The binder covered a mostly helical face of a bacterial DUF309 domain-containing protein. This surface mixed aromatic and aliphatic side chains with charges of both signs, and a loop from near the N-terminus bordered one side. The binder was an 80-residue minibinder that lay against it mainly through its second helix.

Target sequence: MSIHNPDRKRYTTIPFPARKFIPGKSIHPDRDPHGSHIPSLPKLDKDLHQDNWMNSQHYLYAVDLFNFGFWWEAHEVLEKIWVHSGKKSSTAIFIQGLIQIAAALLKDSQNISQGAKNLQSKGLPKLKSQSGVYLGIDVGQFVSEIERYFSGEVMDLPEIILQEKVEDI

Starting binder sequence: MSRRERRRRRELRRFFDEVADELEPERSEDDIKDRFKEEFSLYRFGDGDGELAQGPYSPDEVDQLARDFYRYAKRRLRNR

In silico complex, binder last:
Amino acid sequence: MSIHNPDRKRYTTIPFPARKFIPGKSIHPDRDPHGSHIPSLPKLDKDLHQDNWMNSQHYLYAVDLFNFGFWWEAHEVLEKIWVHSGKKSSTAIFIQGLIQIAAALLKDSQNISQGAKNLQSKGLPKLKSQSGVYLGIDVGQFVSEIERYFSGEVMDLPEIILQEKVEDI
Amino acid sequence: MSRRERRRRRELRRFFDEVADELEPERSEDDIKDRFKEEFSLYRFGDGDGELAQGPYSPDEVDQLARDFYRYAKRRLRNR
Repeated sequence: MSIHNPDRKRYTTIPFPARKFIPGKSIHPDRDPHGSHIPSLPKLDKDLHQDNWMNSQHYLYAVDLFNFGFWWEAHEVLEKIWVHSGKKSSTAIFIQGLIQIAAALLKDSQNISQGAKNLQSKGLPKLKSQSGVYLGIDVGQFVSEIERYFSGEVMDLPEIILQEKVEDI
Repeated sequence: MSRRERRRRRELRRFFDEVADELEPERSEDDIKDRFKEEFSLYRFGDGDGELAQGPYSPDEVDQLARDFYRYAKRRLRNR
């Protein structure tokens, strides 16, 4: 059983969808008049970068969605960033890793153990392609949380904690 | 038929099997197609180096893949 900490920090004030979308159990958001609609976000105008991530409403909202268990919705927002960044950049590879971990957590919540394992095995190396604090994430700490959760060592769901590089030097 | 296209077809068949293994029996056609679309949305980012990740995919292309999956899954159930 996984445990969500309701006191987790939010990085935006953008409202969450009315409910979480779960493939195979929920009515698809496009067909649910009361469903999980992601709000319109400001247009993406800059590539996500180490120097600007704190100004990206898409990125900050995706982190909020991830941290509060809206993993389908997190993957949708991260996909927009990924497409905008170009598939082969270092940033795009890391974002793809985040997408894959969100998808792994979603599969885990559905008790689809093999699907969750497949996705984490692809996502973790992509996150590990960076070190230190990348896009505000302490990569080593975050990867450790993911590994400990999926191994069953802890029941606490992984959390993305955003921090600036300067304080850690 | 190119080597790339053969790899893509093999990858697609494997993905079809993965999704079909997770299907509950007695699902409607629309439910089966929706489930495919949801899983394909997650999969294409999880296999970034695979031939299926070579998108982009238009909505019509995704719909056609979902129809292909439905026929595949239905045939697979008959052969059980």

All structures and effects on binding described here were computed by a predictive model, and none was measured. Each round was compared with the parent sequence, meaning the best design up to that point.

## Round 1: E22W, G48Y, G55D

When E22W, G48Y and G55D were introduced, the predicted verdict for binding was impairment. Binder E22, in the first helix, had formed a salt bridge with target K107 and rested against I112. The loop glycines had offered little, with G48 making no lasting contact and G55 only grazing target K87.

The variant could not be placed reliably on the target. Removing a charge pair or restricting a flexible loop might have been responsible, but the effects could not be separated. The starting design remained the parent sequence.

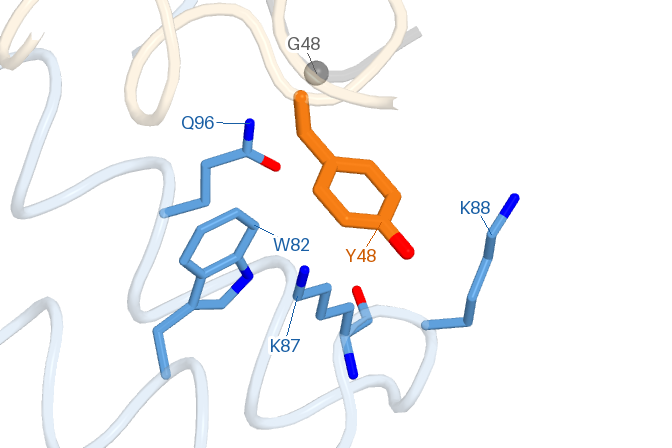
G48Y is shown near target W82, K87, K88 and Q96, with the old side chain in gray, the new one in orange and target residues in blue. In every panel, a dashed line is a polar contact in that particular model; the description keeps to bonds found in a majority of the models.

## Round 2: E38S, F45S

With E38S and F45S in place, the binder was predicted to outbind the parent sequence by a wide margin. Both positions lay in the second helix. S38 kept the glutamate's contacts with target F21, P23 and W72 but lost its hydrogen bond to the G24 backbone. S45, like the phenylalanine, lay against target E79, W82 and I99 and made a backbone hydrogen bond to Q96.

The binder also shifted. Its R27 took over the bond to the G24 backbone, its D31 paired with target R31, and its D34 met H28. Binder L42 lost contact with target A103, and R44 lost a salt bridge to E79. The smaller side chains probably let the helix settle differently, though neither could be credited alone. Both were carried forward.

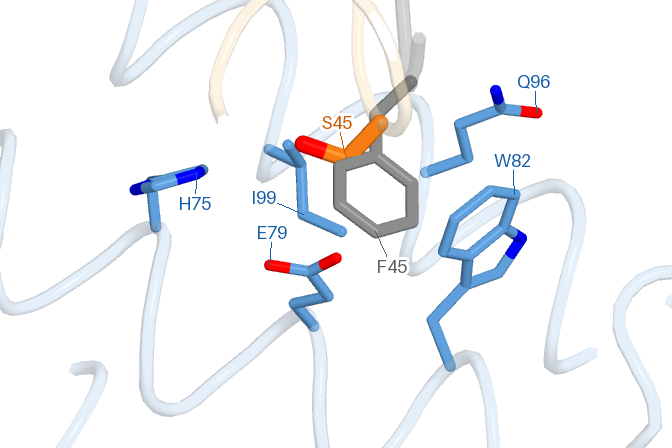
F45S is shown with target H75, E79, W82, Q96 and I99.

## Round 3: S41H, G46T

By the model's reckoning, the S41H and G46T variant was about as good a binder as the parent sequence. In the second helix, H41 stayed against target W72 and hydrogen-bonded to E79, where serine had bonded to H75. T46 retained the backbone hydrogen bond to target Q100 and added side-chain packing against Q100 and L119.

Binder L42 traded target W72 for A103, S45 drew away from I99, and D47 lost its backbone hydrogen bond to K122. Gains and losses may have cancelled, and the pair was not adopted in this round.

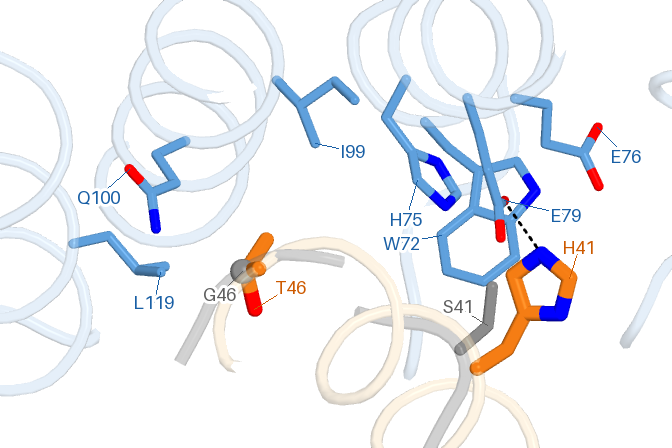
G46T and S41H are shown with target W72, H75, E76, E79, I99, Q100 and L119.

## Round 4: K37Y, R44E

When K37Y and R44E were introduced, the computed verdict was severe impairment. These second-helix positions had been peripheral, K37 just brushing target H28 and R44 brushing W82, yet the model found no dependable arrangement for the variant. A glutamate at 44 could have been repelled by nearby target E79, although the tyrosine might also have contributed. Both were discarded.

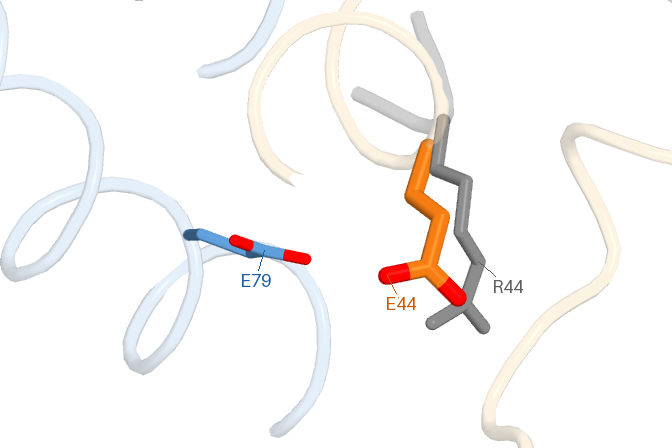
R44E is shown beside target E79.

## Round 5: D31H, L42H

With D31H and L42H in place, the binder appeared in the prediction to fall far short of the parent sequence. Binder D31 had formed a salt bridge with target R31, while L42 had nestled among target W72, H75 and L106 at the center of the interface.

No convincing complex emerged. The substitutions removed a complementary charge and put a polar ring on a largely nonpolar patch, and either might have been costly. Neither was kept.

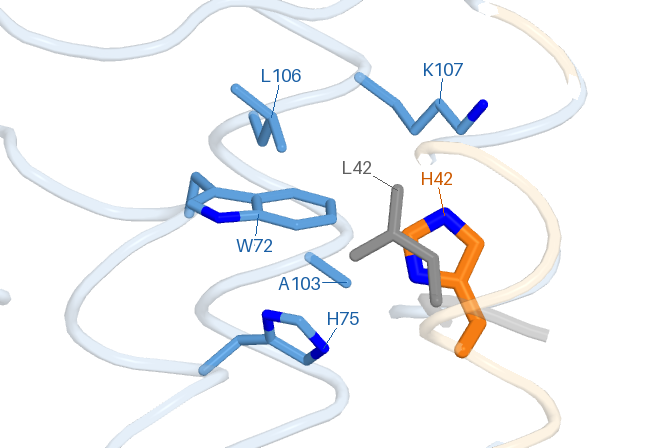
L42H is shown with target W72, H75, A103, L106 and K107, with the variant overlaid on the earlier design's pose.

## Round 6: D31E, E39D, S45R

By the model's reckoning, the D31E, E39D and S45R variant was a much weaker binder than the parent sequence, and its placement was uncertain. Binder D31 and E39 had formed salt bridges with target R31 and K107, respectively. Exchanging aspartate and glutamate preserved the charges but changed their reach.

Arginine at 45 brought a long, charged side chain to where serine had fitted against target E79, W82 and I99. It may have suited the nonpolar part of that site poorly despite the nearby acid, but it was not tested alone. The parent sequence stood.

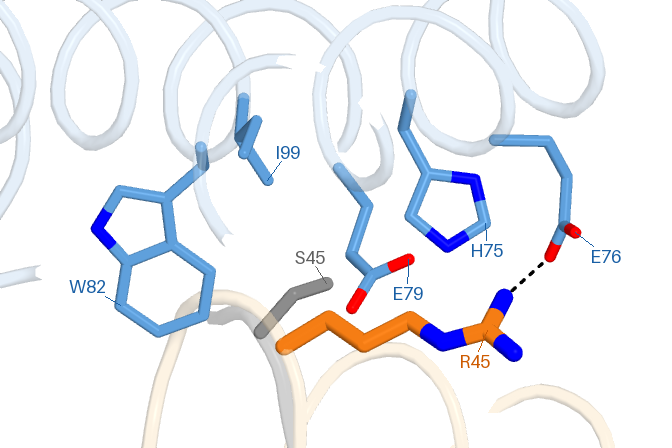
S45R is shown with target H75, E76, E79, W82 and I99.

## Round 7: E22Y, D47I

When E22Y and D47I were introduced, the predicted verdict was essentially no change. Y22 still touched target I112 but gave up the salt bridge to K107. In the loop after the second helix, I47 lost the salt bridge to target K122, kept the backbone hydrogen bond to it, and packed against L119.

Binder S45 turned from target W82, I99 and Q96 toward hydrogen bonds with H75 and E79, while the G46 backbone bonded to Q96. The lost salt bridges thus seemed replaceable, at least with these compensations. The substitutions were not retained.

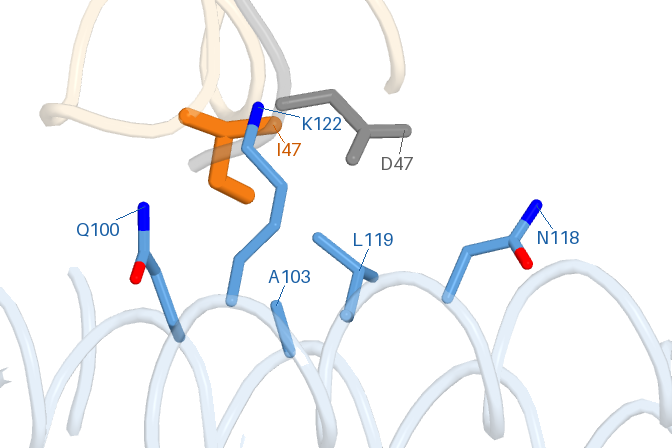
D47I is shown with target Q100, A103, N118, L119 and K122.

## Round 8: D34V, L42F

With D34V and L42F in place, the binder was expected to underperform the parent sequence badly. Binder D34 had touched target H28 and formed a salt bridge with R31. Valine removed that charge and added a branched side chain that helices accommodate poorly. Phenylalanine kept position 42 nonpolar but may have been too bulky beside target W72, H75 and L106.

The model could not settle on a binding mode, and both were dropped. Together with round 5, this suggested that position 42 disfavored rings, though each was accompanied by another substitution.

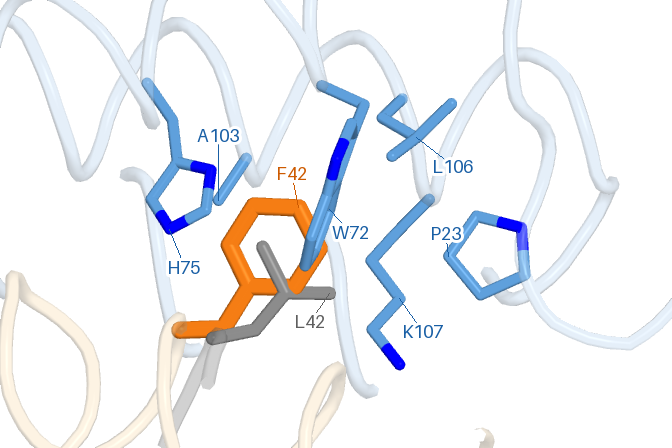
L42F is shown with target P23, W72, H75, A103, L106 and K107.

## Round 9: D34L, S41H, G46T

By the model's reckoning, the D34L, S41H and G46T variant was a stronger binder than the parent sequence. L34 replaced the aspartate's salt bridge with packing against target R31 and still touched H28. As in round 3, H41 lay against target W72 and bonded to E79, while T46 packed against Q100 and L119. Binder L42 again exchanged W72 for A103, and D47 lost its backbone bond to K122.

Because S41H and G46T alone had made little difference to the same parent sequence, the gain pointed to D34L, at least in their company. Leucine favors helices and plausibly fitted well along the histidine ring and the arginine's aliphatic stem. All three were carried forward.

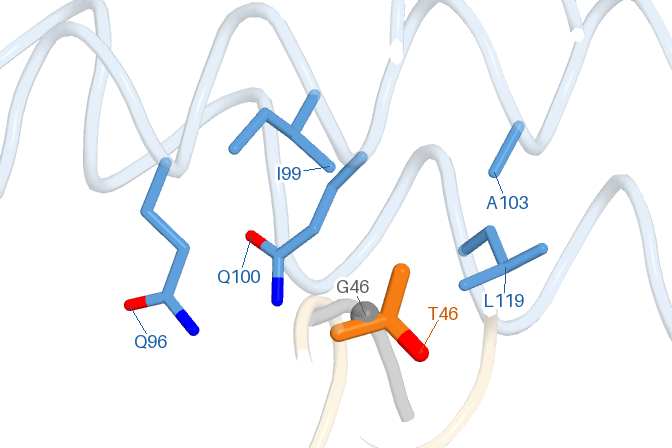
G46T is shown with target Q96, I99, Q100, A103 and L119.

## Round 10: R14E, Q54K

When R14E and Q54K were introduced, the modelled verdict for binding was impairment. Position 14 lay in the binder's first helix and position 54 in a loop. Neither made sustained contact with the target before or after, so the contacts did not explain the decline. The parent sequence was unchanged.

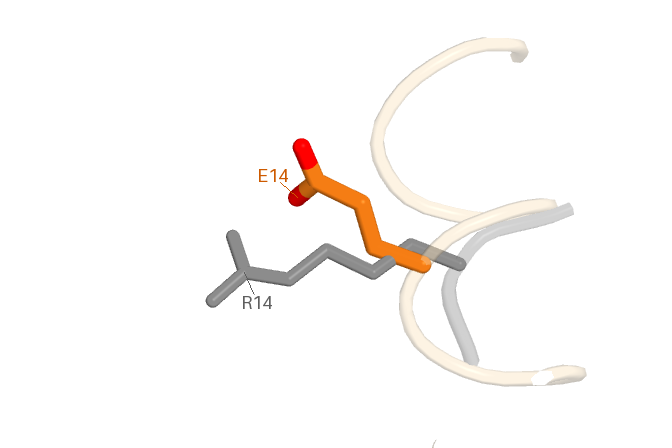
R14E is shown with no target residue close enough to be drawn.

## Round 11: D17E, P25N

With D17E and P25N in place, the binder was predicted to trail the parent sequence by a large margin. Neither position 17 in the first helix nor position 25 in the following loop engaged the target in either design.

Elsewhere, binder R35 lost contact with target G24, and W72 touched binder L42 instead of H41. Removing proline might have loosened the loop leading into the binding helix, but these modest contact changes did not account for so large a loss. Both substitutions were set aside.

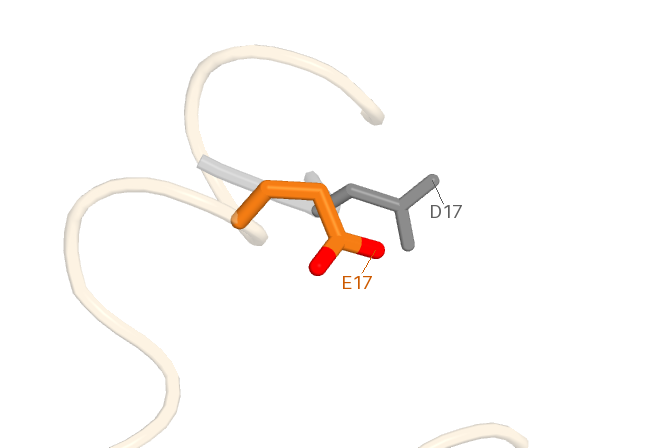
D17E is shown with no target residue near enough to appear.

## Round 12: G48A, L65M

By the model's reckoning, the G48A and L65M variant bound more strongly than the parent sequence. Binder G48 had only skimmed target Q96, whereas alanine packed against W82. Position 65, in the third helix, stayed clear of the target as either leucine or methionine.

A methyl group on the tryptophan ring offered a plausible explanation, and the much larger tyrosine of round 1 may have fitted this spot less well. An indirect contribution from M65 could not be excluded. Both were carried forward.

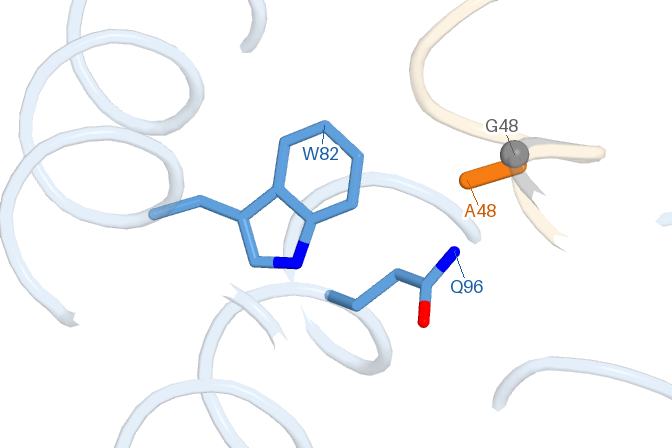
G48A is shown with target W82 and Q96.

## Round 13: S38W, H41W

When S38W and H41W were introduced, the predicted verdict was heavy impairment. In the parent sequence, S38 sat against target F21, P23 and W72 and hydrogen-bonded to H28. H41 touched W72 and bonded to target E76 and E79.

The variant had no reliable docked position. Tryptophans on neighboring helical turns probably crowded this area and disrupted its polar contacts. Neither was adopted.

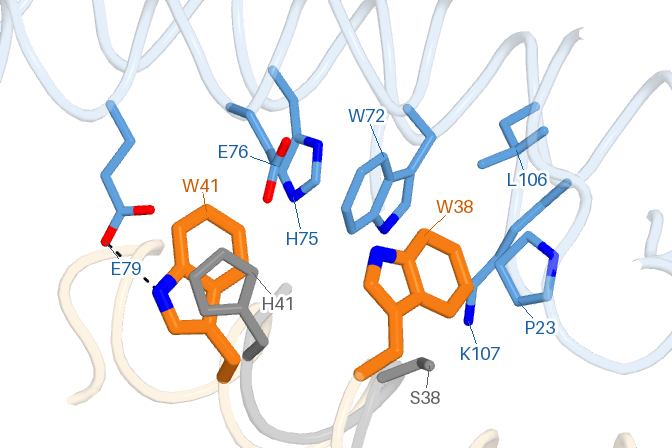
S38W and H41W are shown with target P23, W72, H75, E76, E79, L106 and K107.

## Round 14: L34F, S38H

With L34F and S38H in place, the binder was computed to bind far less well than the parent sequence. L34 had fitted against target H28 and R31, and S38 against F21, P23 and W72. With rigid rings at both positions, the model gave no trustworthy complex.

As in round 13, added bulk at 38 may have held the helix off the target, though the phenylalanine could have shared the blame. The parent sequence was retained.

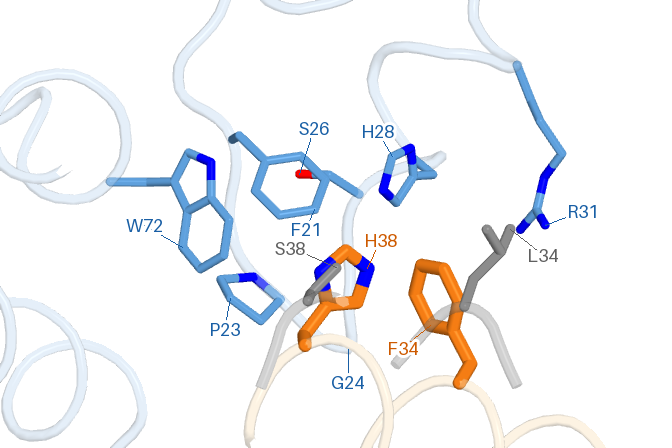
S38H and L34F are shown with target F21, P23, G24, S26, H28, R31 and W72.

## Round 15: F15L, P56E

By the model's reckoning, the F15L and P56E variant was roughly as good a binder as the parent sequence. Position 15 in the first helix and position 56 in a loop had no persistent target contact with either the old or the new side chains, consistent with the neutral result. Neither substitution was kept.

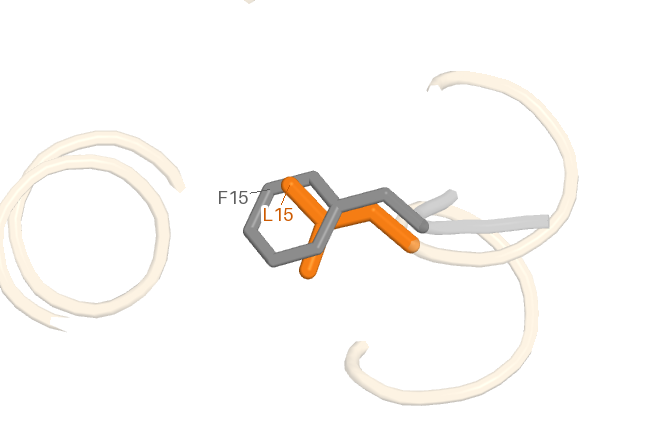
F15L is shown without target residues, none being close enough to draw.

## The final design and what the target favored

The best design was that of round 12, carrying D34L, E38S, S41H, F45S, G46T, G48A and L65M. Its interface was modelled with confidence, and its predicted binding was far better than that of the starting design.

Final binder sequence: MSRRERRRRRELRRFFDEVADELEPERSEDDIKLRFKSEFHLYRSTDADGELAQGPYSPDEVDQMARDFYRYAKRRLRNR

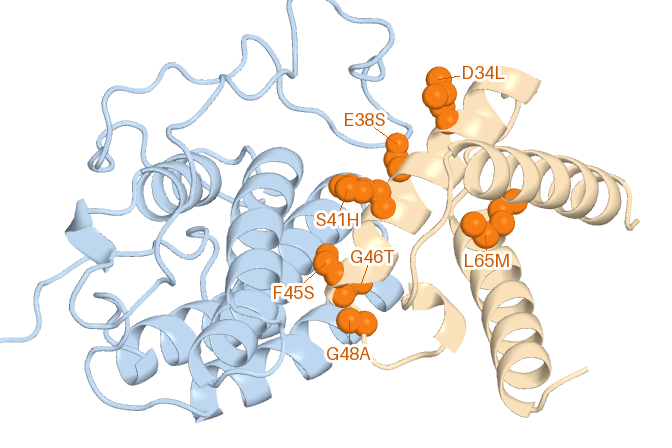
The whole final complex is shown with the target in pale blue, the binder in pale orange and the side chains that differ from the start as orange spheres.

The predictions favored a second helix with compact side chains facing the target: serine at 38 against target F21, P23 and W72, leucine at 42 against H75 and A103, and serine at 45 against E79, W82 and I99. Modest nonpolar contacts extended this core, with leucine at 34 on target H28 and R31 and alanine at 48 on W82. Binder H41, bonding to target E76 and E79, and T46, against Q100 and L119, fitted well but showed no gain as a pair on their own.

Around this core, the favored design paired binder D31 with target R31, E22 and E39 with K107, and D47 with K122. The charges at 22 and 47 appeared negotiable, whereas those at 31 and 39 were altered only in variants that fared much worse.

The predictions argued against rings at 38 and 42, arginine at 45 and an acid at 44 near target E79, and gave reason for caution with large aromatics at 34, 41 and 48, although each of these was tested alongside other substitutions. They also favored care away from the interface, particularly around binder D17 and P25, where substitutions lowered predicted binding without touching the target.